# Mutating a minibinder against a rhodanese domain-containing protein

Target, a rhodanese domain-containing protein from Oceanospirillum multiglobuliferum (possibly one domain of it): MSDQQLLSDESLFNHAGYRIKNYRAPVPSIAPYATTLSTAELQQAIKEDEVLLIDVLPTPFRAGKFIDTADHKNIPNSNWLPNTGKGVLDPFTSAYFAKKLHELTAGNRQHKLVFYCKTDCWMSWNACRRAAEEGYQNILWYSEGIDGWQKAGLPLVSAQSIQP

Starting minibinder, 77 residues: RKYTKEEQEKSKKMFERFLKKYLKKWKSGKMTRKEYERAARLQIRLDKIFFKLQGVENGDELIKEREKELEEILKKN

Predicted structure:
Amino acid sequence: MSDQQLLSDESLFNHAGYRIKNYRAPVPSIAPYATTLSTAELQQAIKEDEVLLIDVLPTPFRAGKFIDTADHKNIPNSNWLPNTGKGVLDPFTSAYFAKKLHELTAGNRQHKLVFYCKTDCWMSWNACRRAAEEGYQNILWYSEGIDGWQKAGLPLVSAQSIQP
Amino acid sequence: RKYTKEEQEKSKKMFERFLKKYLKKWKSGKMTRKEYERAARLQIRLDKIFFKLQGVENGDELIKEREKELEEILKKN
């Protein structure tokens, strides 16, 4: 399916250009305003650069805390910011995303941010646009996500969410 | 609806930063000319779709400006 076809059903997006339905579906070759990385390119970026790895996969939120599910694993040294890849964020989640990115970058809008989720997952695609709208200027997208990392034989570790 | 001047400038800066990052990849040999052009045209298409969804009245004009900017870069390199 071409990139054009994947973007053609306007009902799947809101007026701000975020995906709001069917998050687990084939994704296009780029995310808004982001550089797409292969697994090899991500490995090189981790080795050579100070990059922040941001996992946006969802988890339940109860009583002011994210509930880290026992089976969720992600790329070593990731920052797991749950639920921040949804197309529409409630005010709490929107503020959480902005605050945690600010803290992680120490306010540096040029810091390299790598957003990922899973293969065929639109949530990291959304997060790229959201970060760009907030003024971050060095946005990288790892479109293959956890599945691509695992397929390459690379280690995953138990994930820990960053609490509010 | 009409984009404010501030919204137009922000959108344009976001696009220009994207082109600059991809140009650096092309110049460093990490991306071919063909891959650069494809990525740039896809971003222009995303902007066109987003302008349509947002109801931006001068969206077609803004897209033509971005296509022209891309053509200038391709011509110079």

Two binder helices cover the site. Helix 1 lies along target Tyr33 to Thr35 and reaches target Glu133 and Gln137. Helix 2 meets the target's N-terminal helical region, including Leu7 and Glu10, and its loop at Ile30 to Tyr33.

All structures and binding effects here are computed predictions, not measurements. Every change is in the binder, and each mutant is compared with its parent, the best design so far.

## 1. Positions 17 and 50

With p.Arg17Lys and p.Phe50His, predicted affinity falls. Binder Phe50, on helix 2, rests against target Gly17, Pro32, Trp125 and Arg129. Histidine trades these for contact with target Ala16 and a hydrogen bond to its backbone. On helix 1, lysine loses most of the arginine's contact with target Gln137. Either loss of packing could be responsible.

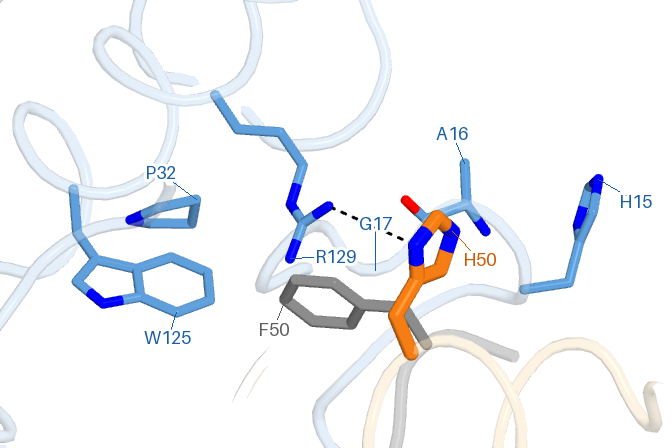
p.Phe50His near target Ala16, Pro32, Trp125 and Arg129, with the old side chain gray, the new one orange and target residues blue. The close-ups each come from a single predicted structure, whose polar contacts are dashed; the text counts only contacts that most of the models share.

## 2. Positions 53 and 54

The pair p.Leu53Gln and p.Gln54Tyr has a negative predicted effect. Both new side chains on helix 2 hydrogen-bond to the target backbone, glutamine at Leu7 and tyrosine at Phe13 and Asn14. However, the leucine's packing against target Glu10 disappears, as does the bond from binder Asp47 to target Tyr33. The new bonds apparently do not repay these losses.

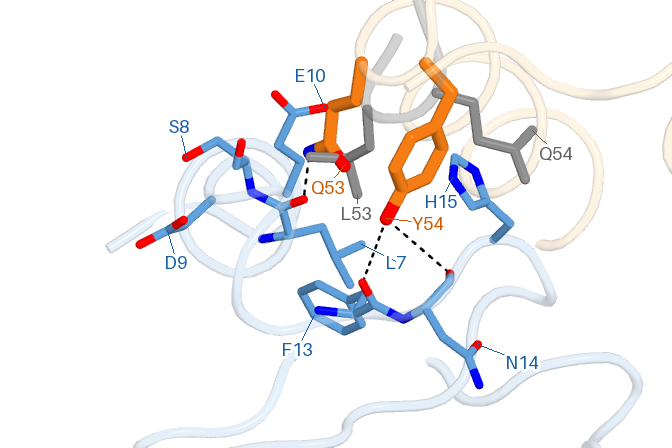
p.Leu53Gln and p.Gln54Tyr near target Leu7, Glu10, Phe13 and Asn14, with the old binder laid onto the new pose.

## 3. Positions 18, 25, 38 and 46

Together, p.Phe18Leu, p.Lys25Arg, p.Arg38Met and p.Leu46Ile are predicted to destabilize the complex severely. The mutant cannot be placed reliably on the target. In the parent, Phe18 touches target Tyr33, Lys25 touches target Thr35, and Leu46 sits among target Leu7, Ile30 and Pro32. With so much altered at once, no single change can be blamed.

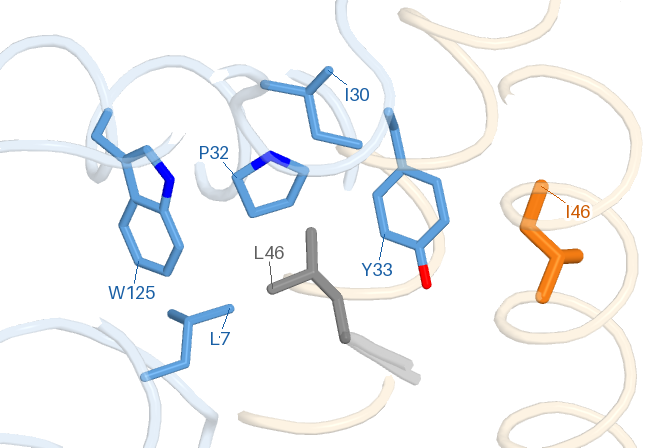
p.Leu46Ile near target Leu7, Ile30 and Pro32, with the mutant laid onto the parent's pose.

## 4. Positions 15, 39, 42 and 54

This mutant carries p.Phe15His, p.Ala39Gly, p.Leu42Met and p.Gln54His, and the modelled interface deteriorates. Binder His15 gains a hydrogen bond to target Tyr33 while binder Asp47 loses its own, and binder His54 bonds to the backbone of target Asn14. Methionine keeps the leucine's contact with target Ile30 but not Asp3. Glycine may also loosen helix 2, since it favors helices much less than alanine does.

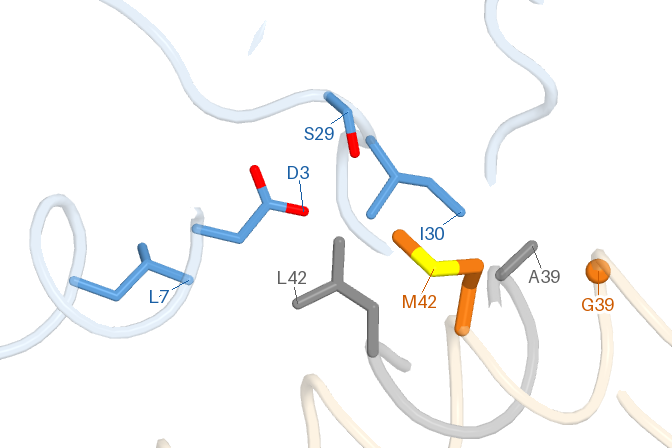
p.Leu42Met and p.Ala39Gly beside target Asp3, Leu7, Ser29 and Ile30.

## 5. Positions 15 and 17

After p.Phe15Trp and p.Arg17Asn, predicted affinity is essentially unchanged, and the parent is kept. Tryptophan only grazes target Tyr33, as phenylalanine does, so the larger ring seems to add little. Asparagine preserves the contact with target Gln137, suggesting that it needs neither a long side chain nor a positive charge.

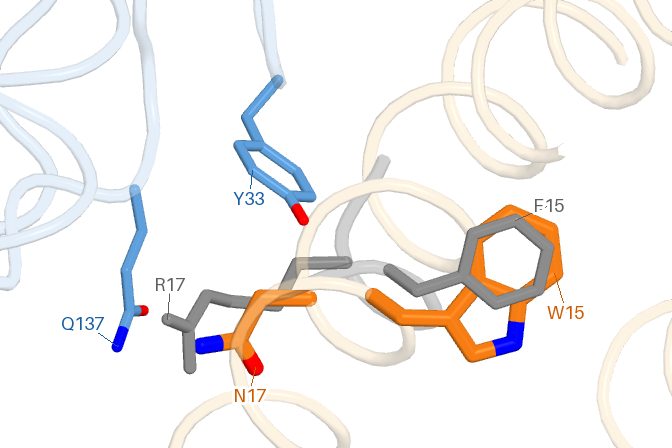
p.Arg17Asn and p.Phe15Trp with target Tyr33 and Gln137.

## 6. Positions 47 and 50

Combining p.Asp47Phe with p.Phe50Asn makes predicted affinity fall steeply. No dependable binding mode emerges. Phenylalanine cannot reproduce the aspartate's hydrogen bond to target Tyr33, and the small, polar asparagine is a poor substitute for a ring lying against target Pro32 and Trp125. Either could account for the result.

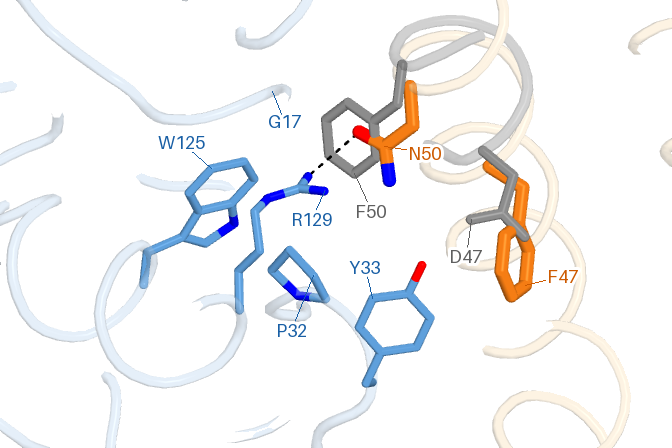
p.Phe50Asn and p.Asp47Phe near target Pro32, Tyr33, Trp125 and Arg129.

## 7. Positions 43 and 50

For p.Gln43Asn with p.Phe50Glu, the predicted effect is strongly negative. The binder's placement becomes uncertain. The parent's Gln43 lies against target Tyr33 and bonds to its backbone, which asparagine, one methylene shorter, may not reach. Glutamate would bring a charge into partly nonpolar surroundings, a likely cost even with target Arg129 nearby.

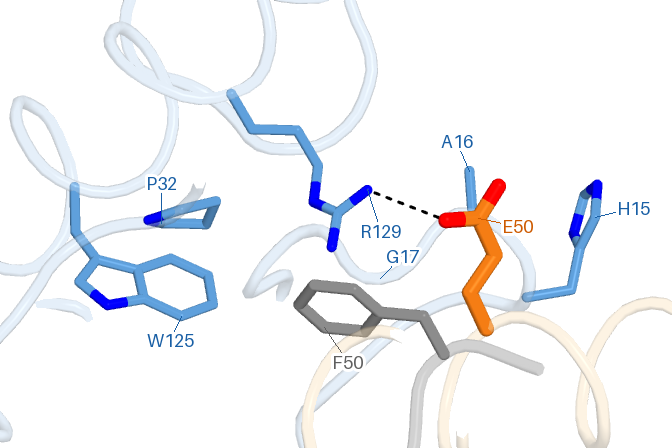
p.Phe50Glu among target Gly17, Pro32, Trp125 and Arg129.

## 8. Positions 15 and 49

The changes p.Phe15Leu and p.Ile49Val are predicted to destabilize the complex greatly. The mutant has no well-defined position on the target. Valine might shorten the binder's reach to target Leu7, while binder Phe15 hardly meets the target to begin with. These modest contacts do not explain so large an effect.

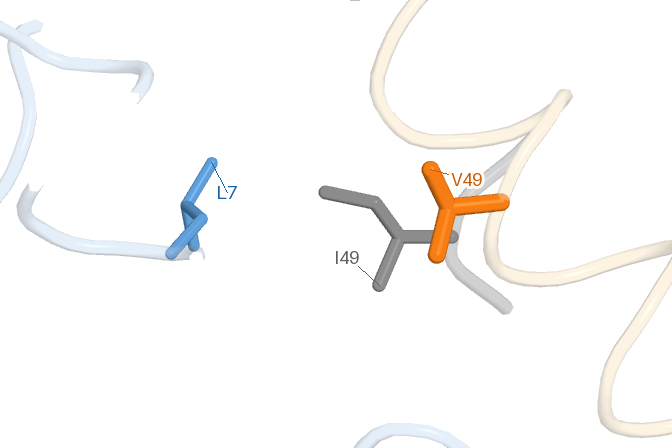
p.Ile49Val beside target Leu7, with the mutant superimposed on the parent's pose.

## 9. Positions 18 and 39

With p.Phe18Gly and p.Ala39Asp, the modelled interface deteriorates. Glycine removes the ring that leans on target Tyr33 and may make helix 1 more flexible. Aspartate, like the alanine it replaces, only brushes target Ile30. The lost ring is the more visible explanation, although its effect is not isolated.

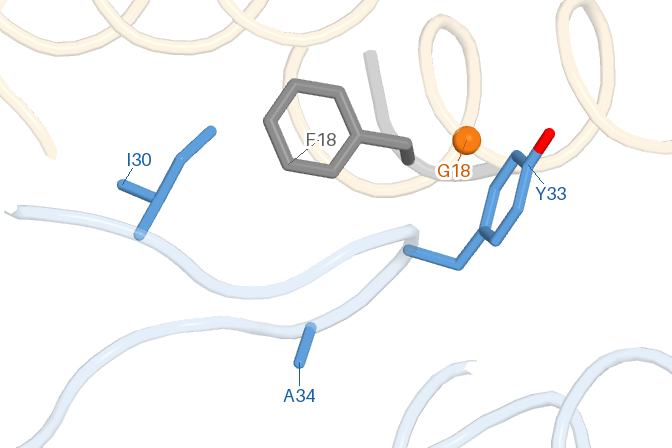
p.Phe18Gly next to target Ile30, Tyr33 and Ala34.

## 10. Positions 46 and 66

Introducing p.Leu46Ile and p.Arg66His makes predicted affinity rise sharply, and this mutant becomes the parent. Isoleucine keeps the nonpolar contacts with target Leu7 and Ile30, though not Pro32 in this model. Elsewhere, binder Phe18 reaches target Ile30, binder Lys25 bonds to the backbone of target Thr36, and binder Phe50 exchanges target Trp125 for Ala16.

Isoleucine branches closer to the backbone than leucine and may let both helices settle differently. Position 66, on helix 3, makes no lasting target contact with either residue, but could contribute indirectly. Mutant 3 also contains p.Leu46Ile, which shows how much the accompanying changes matter.

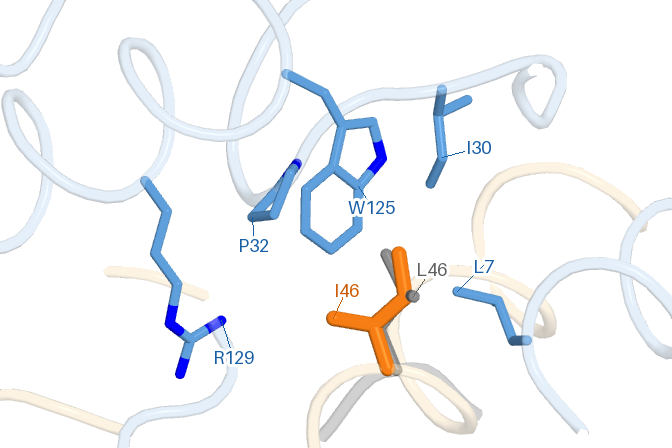
p.Leu46Ile with target Leu7, Ile30, Pro32 and Trp125.

## 11. Positions 17 and 21

On the new parent, p.Arg17Asn and p.Lys21Gln have a positive predicted effect, and both are carried forward. The parent's Lys21 hydrogen-bonds to target Asn138 and the backbone of target Gln137. Glutamine largely withdraws from these, while binder Asn17 takes over the bond to that backbone. Since p.Arg17Asn is also in the neutral mutant 5, the benefit may come from position 21 or from the pairing.

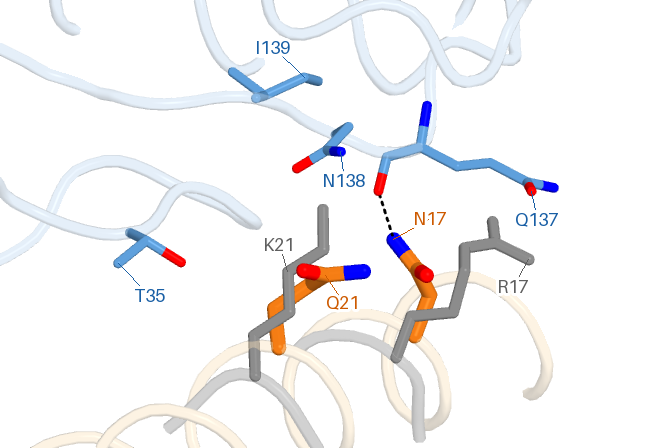
p.Lys21Gln and p.Arg17Asn near target Thr35, Gln137 and Asn138.

## 12. Positions 15 and 53

When p.Phe15Val accompanies p.Leu53Phe, predicted affinity falls a long way. The model yields no trustworthy arrangement of the complex. Binder Leu53 fits against target Glu10 and His15, where a rigid ring may be too bulky. Valine, a weaker helix former, could also disturb helix 1.

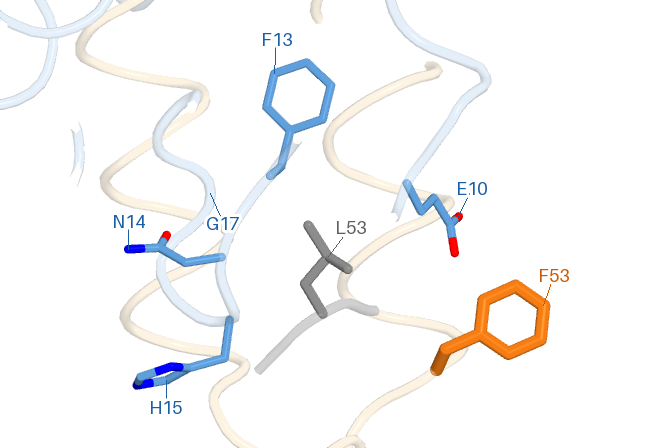
p.Leu53Phe near target Glu10, Phe13 and His15, with the mutant placed in the parent's pose.

## 13. Positions 10, 22, 25 and 47

The set p.Lys10Arg, p.Tyr22Glu, p.Lys25His and p.Asp47Met has a large negative predicted effect. The mutant does not dock convincingly. All four original residues make polar contacts: binder Lys10 and Lys25 form salt bridges with target Glu133 and Glu41, respectively, binder Tyr22 bonds to the target backbone at Ala34 and Thr36, and binder Asp47 bonds to target Tyr33. Such bonds depend on reach and direction, which the replacements probably fail to match.

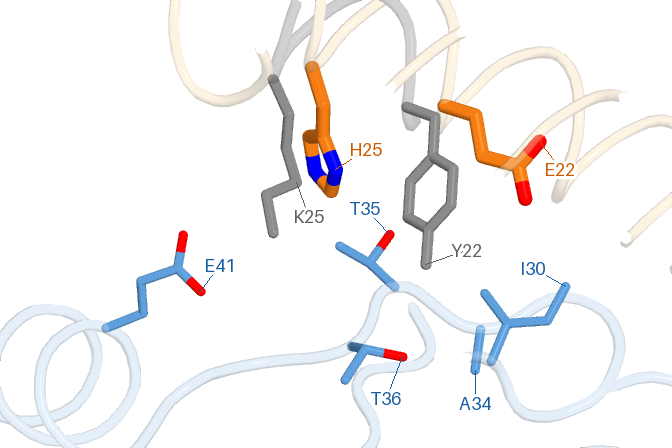
p.Tyr22Glu and p.Lys25His near target Ala34, Thr36 and Glu41, overlaid on the parent's pose.

## 14. Positions 45 and 52

Pairing p.Arg45Tyr with p.Lys52Leu is predicted to destabilize the complex strongly. Where the mutant sits is unresolved. In the parent, Arg45 touches target Gln4 and Lys52 forms a salt bridge with target Glu10. Removing two positive charges beside this acidic stretch of the target, one of them directly paired, is a plausible cause.

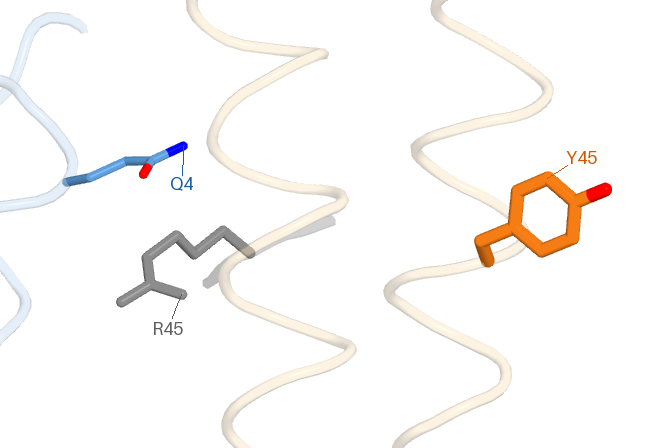
p.Arg45Tyr beside target Gln4, with the mutant laid onto the parent's pose.

## 15. Positions 18 and 50

With p.Phe18Ile and p.Phe50Tyr, the modelled interface deteriorates severely. Isoleucine retains target Tyr33 but loses Ile30, and tyrosine retains target Arg129 but loses Gly17. Binder Tyr22 and Lys25 also release the backbone of target Thr36, and the salt bridge to target Glu41 breaks. Altered packing appears to spread to the polar contacts of helix 1.

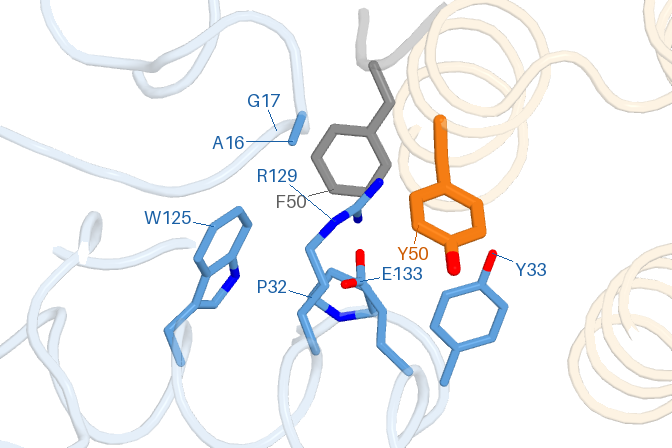
p.Phe50Tyr among target Ala16, Gly17, Trp125 and Arg129.

## 16. Positions 17 and 22

After p.Asn17Met and p.Tyr22Phe, predicted affinity falls sharply. Methionine still touches target Gln137, and phenylalanine lies against target Ala34 and Thr35, but neither side chain can hydrogen-bond to the target backbone as before. Binder Lys25 also loses target Thr36 and Glu41, and binder Phe18 loses target Ile30. New bonds to target Thr35 and Ser29 apparently do not compensate, suggesting that the amide, the hydroxyl or both help position helix 1.

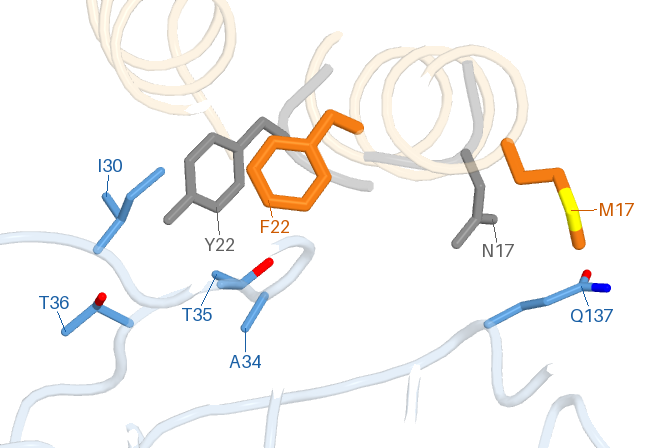
p.Tyr22Phe and p.Asn17Met with target Ala34, Thr35, Thr36 and Gln137.

## 17. Positions 3, 45, 49 and 50

This mutant combines p.Tyr3Trp, p.Arg45Tyr, p.Ile49Gln and p.Phe50Leu, and the modelled interface improves, making it the parent. Binder Tyr45 spans target Gln4 and Leu7, while binder Gln49 replaces packing against that leucine with a bond to its backbone. Binder Leu50 meets target Ala16 instead of Gly17 and Arg129, and binder Gln54 bonds to the backbone of target His15. Position 3, in a binder loop, has no persistent target contact before or after.

No change can be credited alone, but position 50 evidently need not be aromatic here. The presence of p.Arg45Tyr also hints that losing binder Lys52 is the problem in mutant 14.

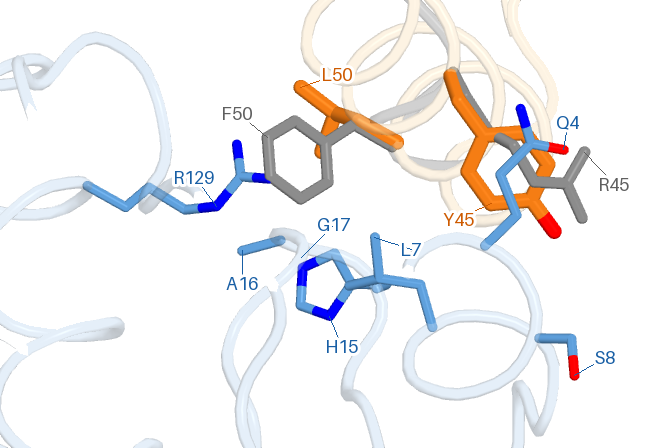
p.Phe50Leu and p.Arg45Tyr near target Gln4, Leu7, Ala16 and Arg129.

## 18. Positions 21, 45, 49 and 69

The reversions p.Gln21Lys, p.Tyr45Arg and p.Gln49Ile, together with p.Glu69Leu, have a strongly negative predicted effect. Binder Arg45 does not reach target Leu7, and the bonds to the target backbone at Leu7 and His15 vanish. Binder Lys21 touches target Asn138, while binder Asn17 loses its packing against target Gln137. This supports the reverted parent residues as a group, although position 69, on helix 3 and without stable target contact, could act indirectly.

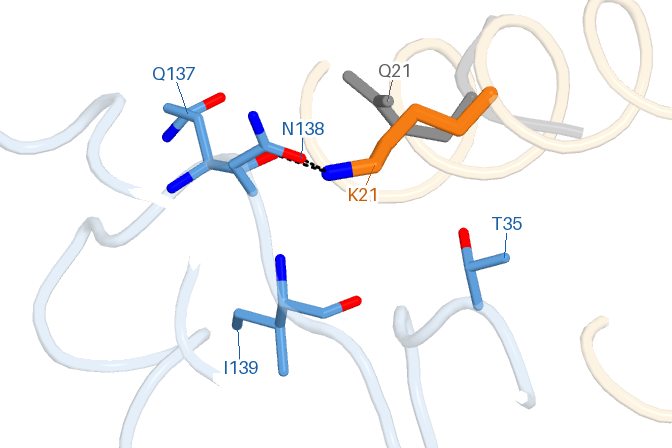
p.Gln21Lys beside target Thr35, Gln137 and Asn138.

## The resulting design

Mutant 17 is the best overall, with predicted affinity far above the start and a confidently modelled interface. It carries p.Tyr3Trp, p.Arg17Asn, p.Lys21Gln, p.Arg45Tyr, p.Leu46Ile, p.Ile49Gln, p.Phe50Leu and p.Arg66His.

Final sequence: RKWTKEEQEKSKKMFENFLKQYLKKWKSGKMTRKEYERAARLQIYIDKQLFKLQGVENGDELIKEHEKELEEILKKN

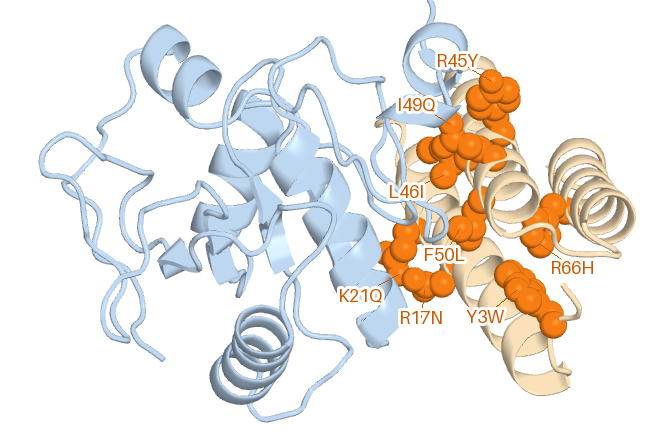
The final complex, with the target pale blue, the binder pale orange and side chains that differ from the start as orange spheres.

## What this target wants from a binder

The predictions favor a largely nonpolar center. Binder Met14, Phe18, Leu42, Tyr45 and Ile46 cover target Leu7, Ile30, Pro32 and Tyr33, while leucines at binder positions 50 and 53 meet target Ala16 and His15.

Around this center, they favor polar side chains that reach the target backbone: binder Asn17, Tyr22, Gln43, Gln49 and Gln54, with a lightly engaged glutamine at 21. Binder Asp47 bonds to target Tyr33, and binder Lys10, Lys25 and Lys52 pair with target Glu133, Glu41 and Glu10, respectively.

The predictions disfavor mutants that shrink binder Phe18, put polar or charged groups at 50, replace the leucine at 53, or exchange the polar groups at 17, 22, 47 or 52 for nonpolar ones. Every mutant carries several changes, so these preferences are inferred from combinations.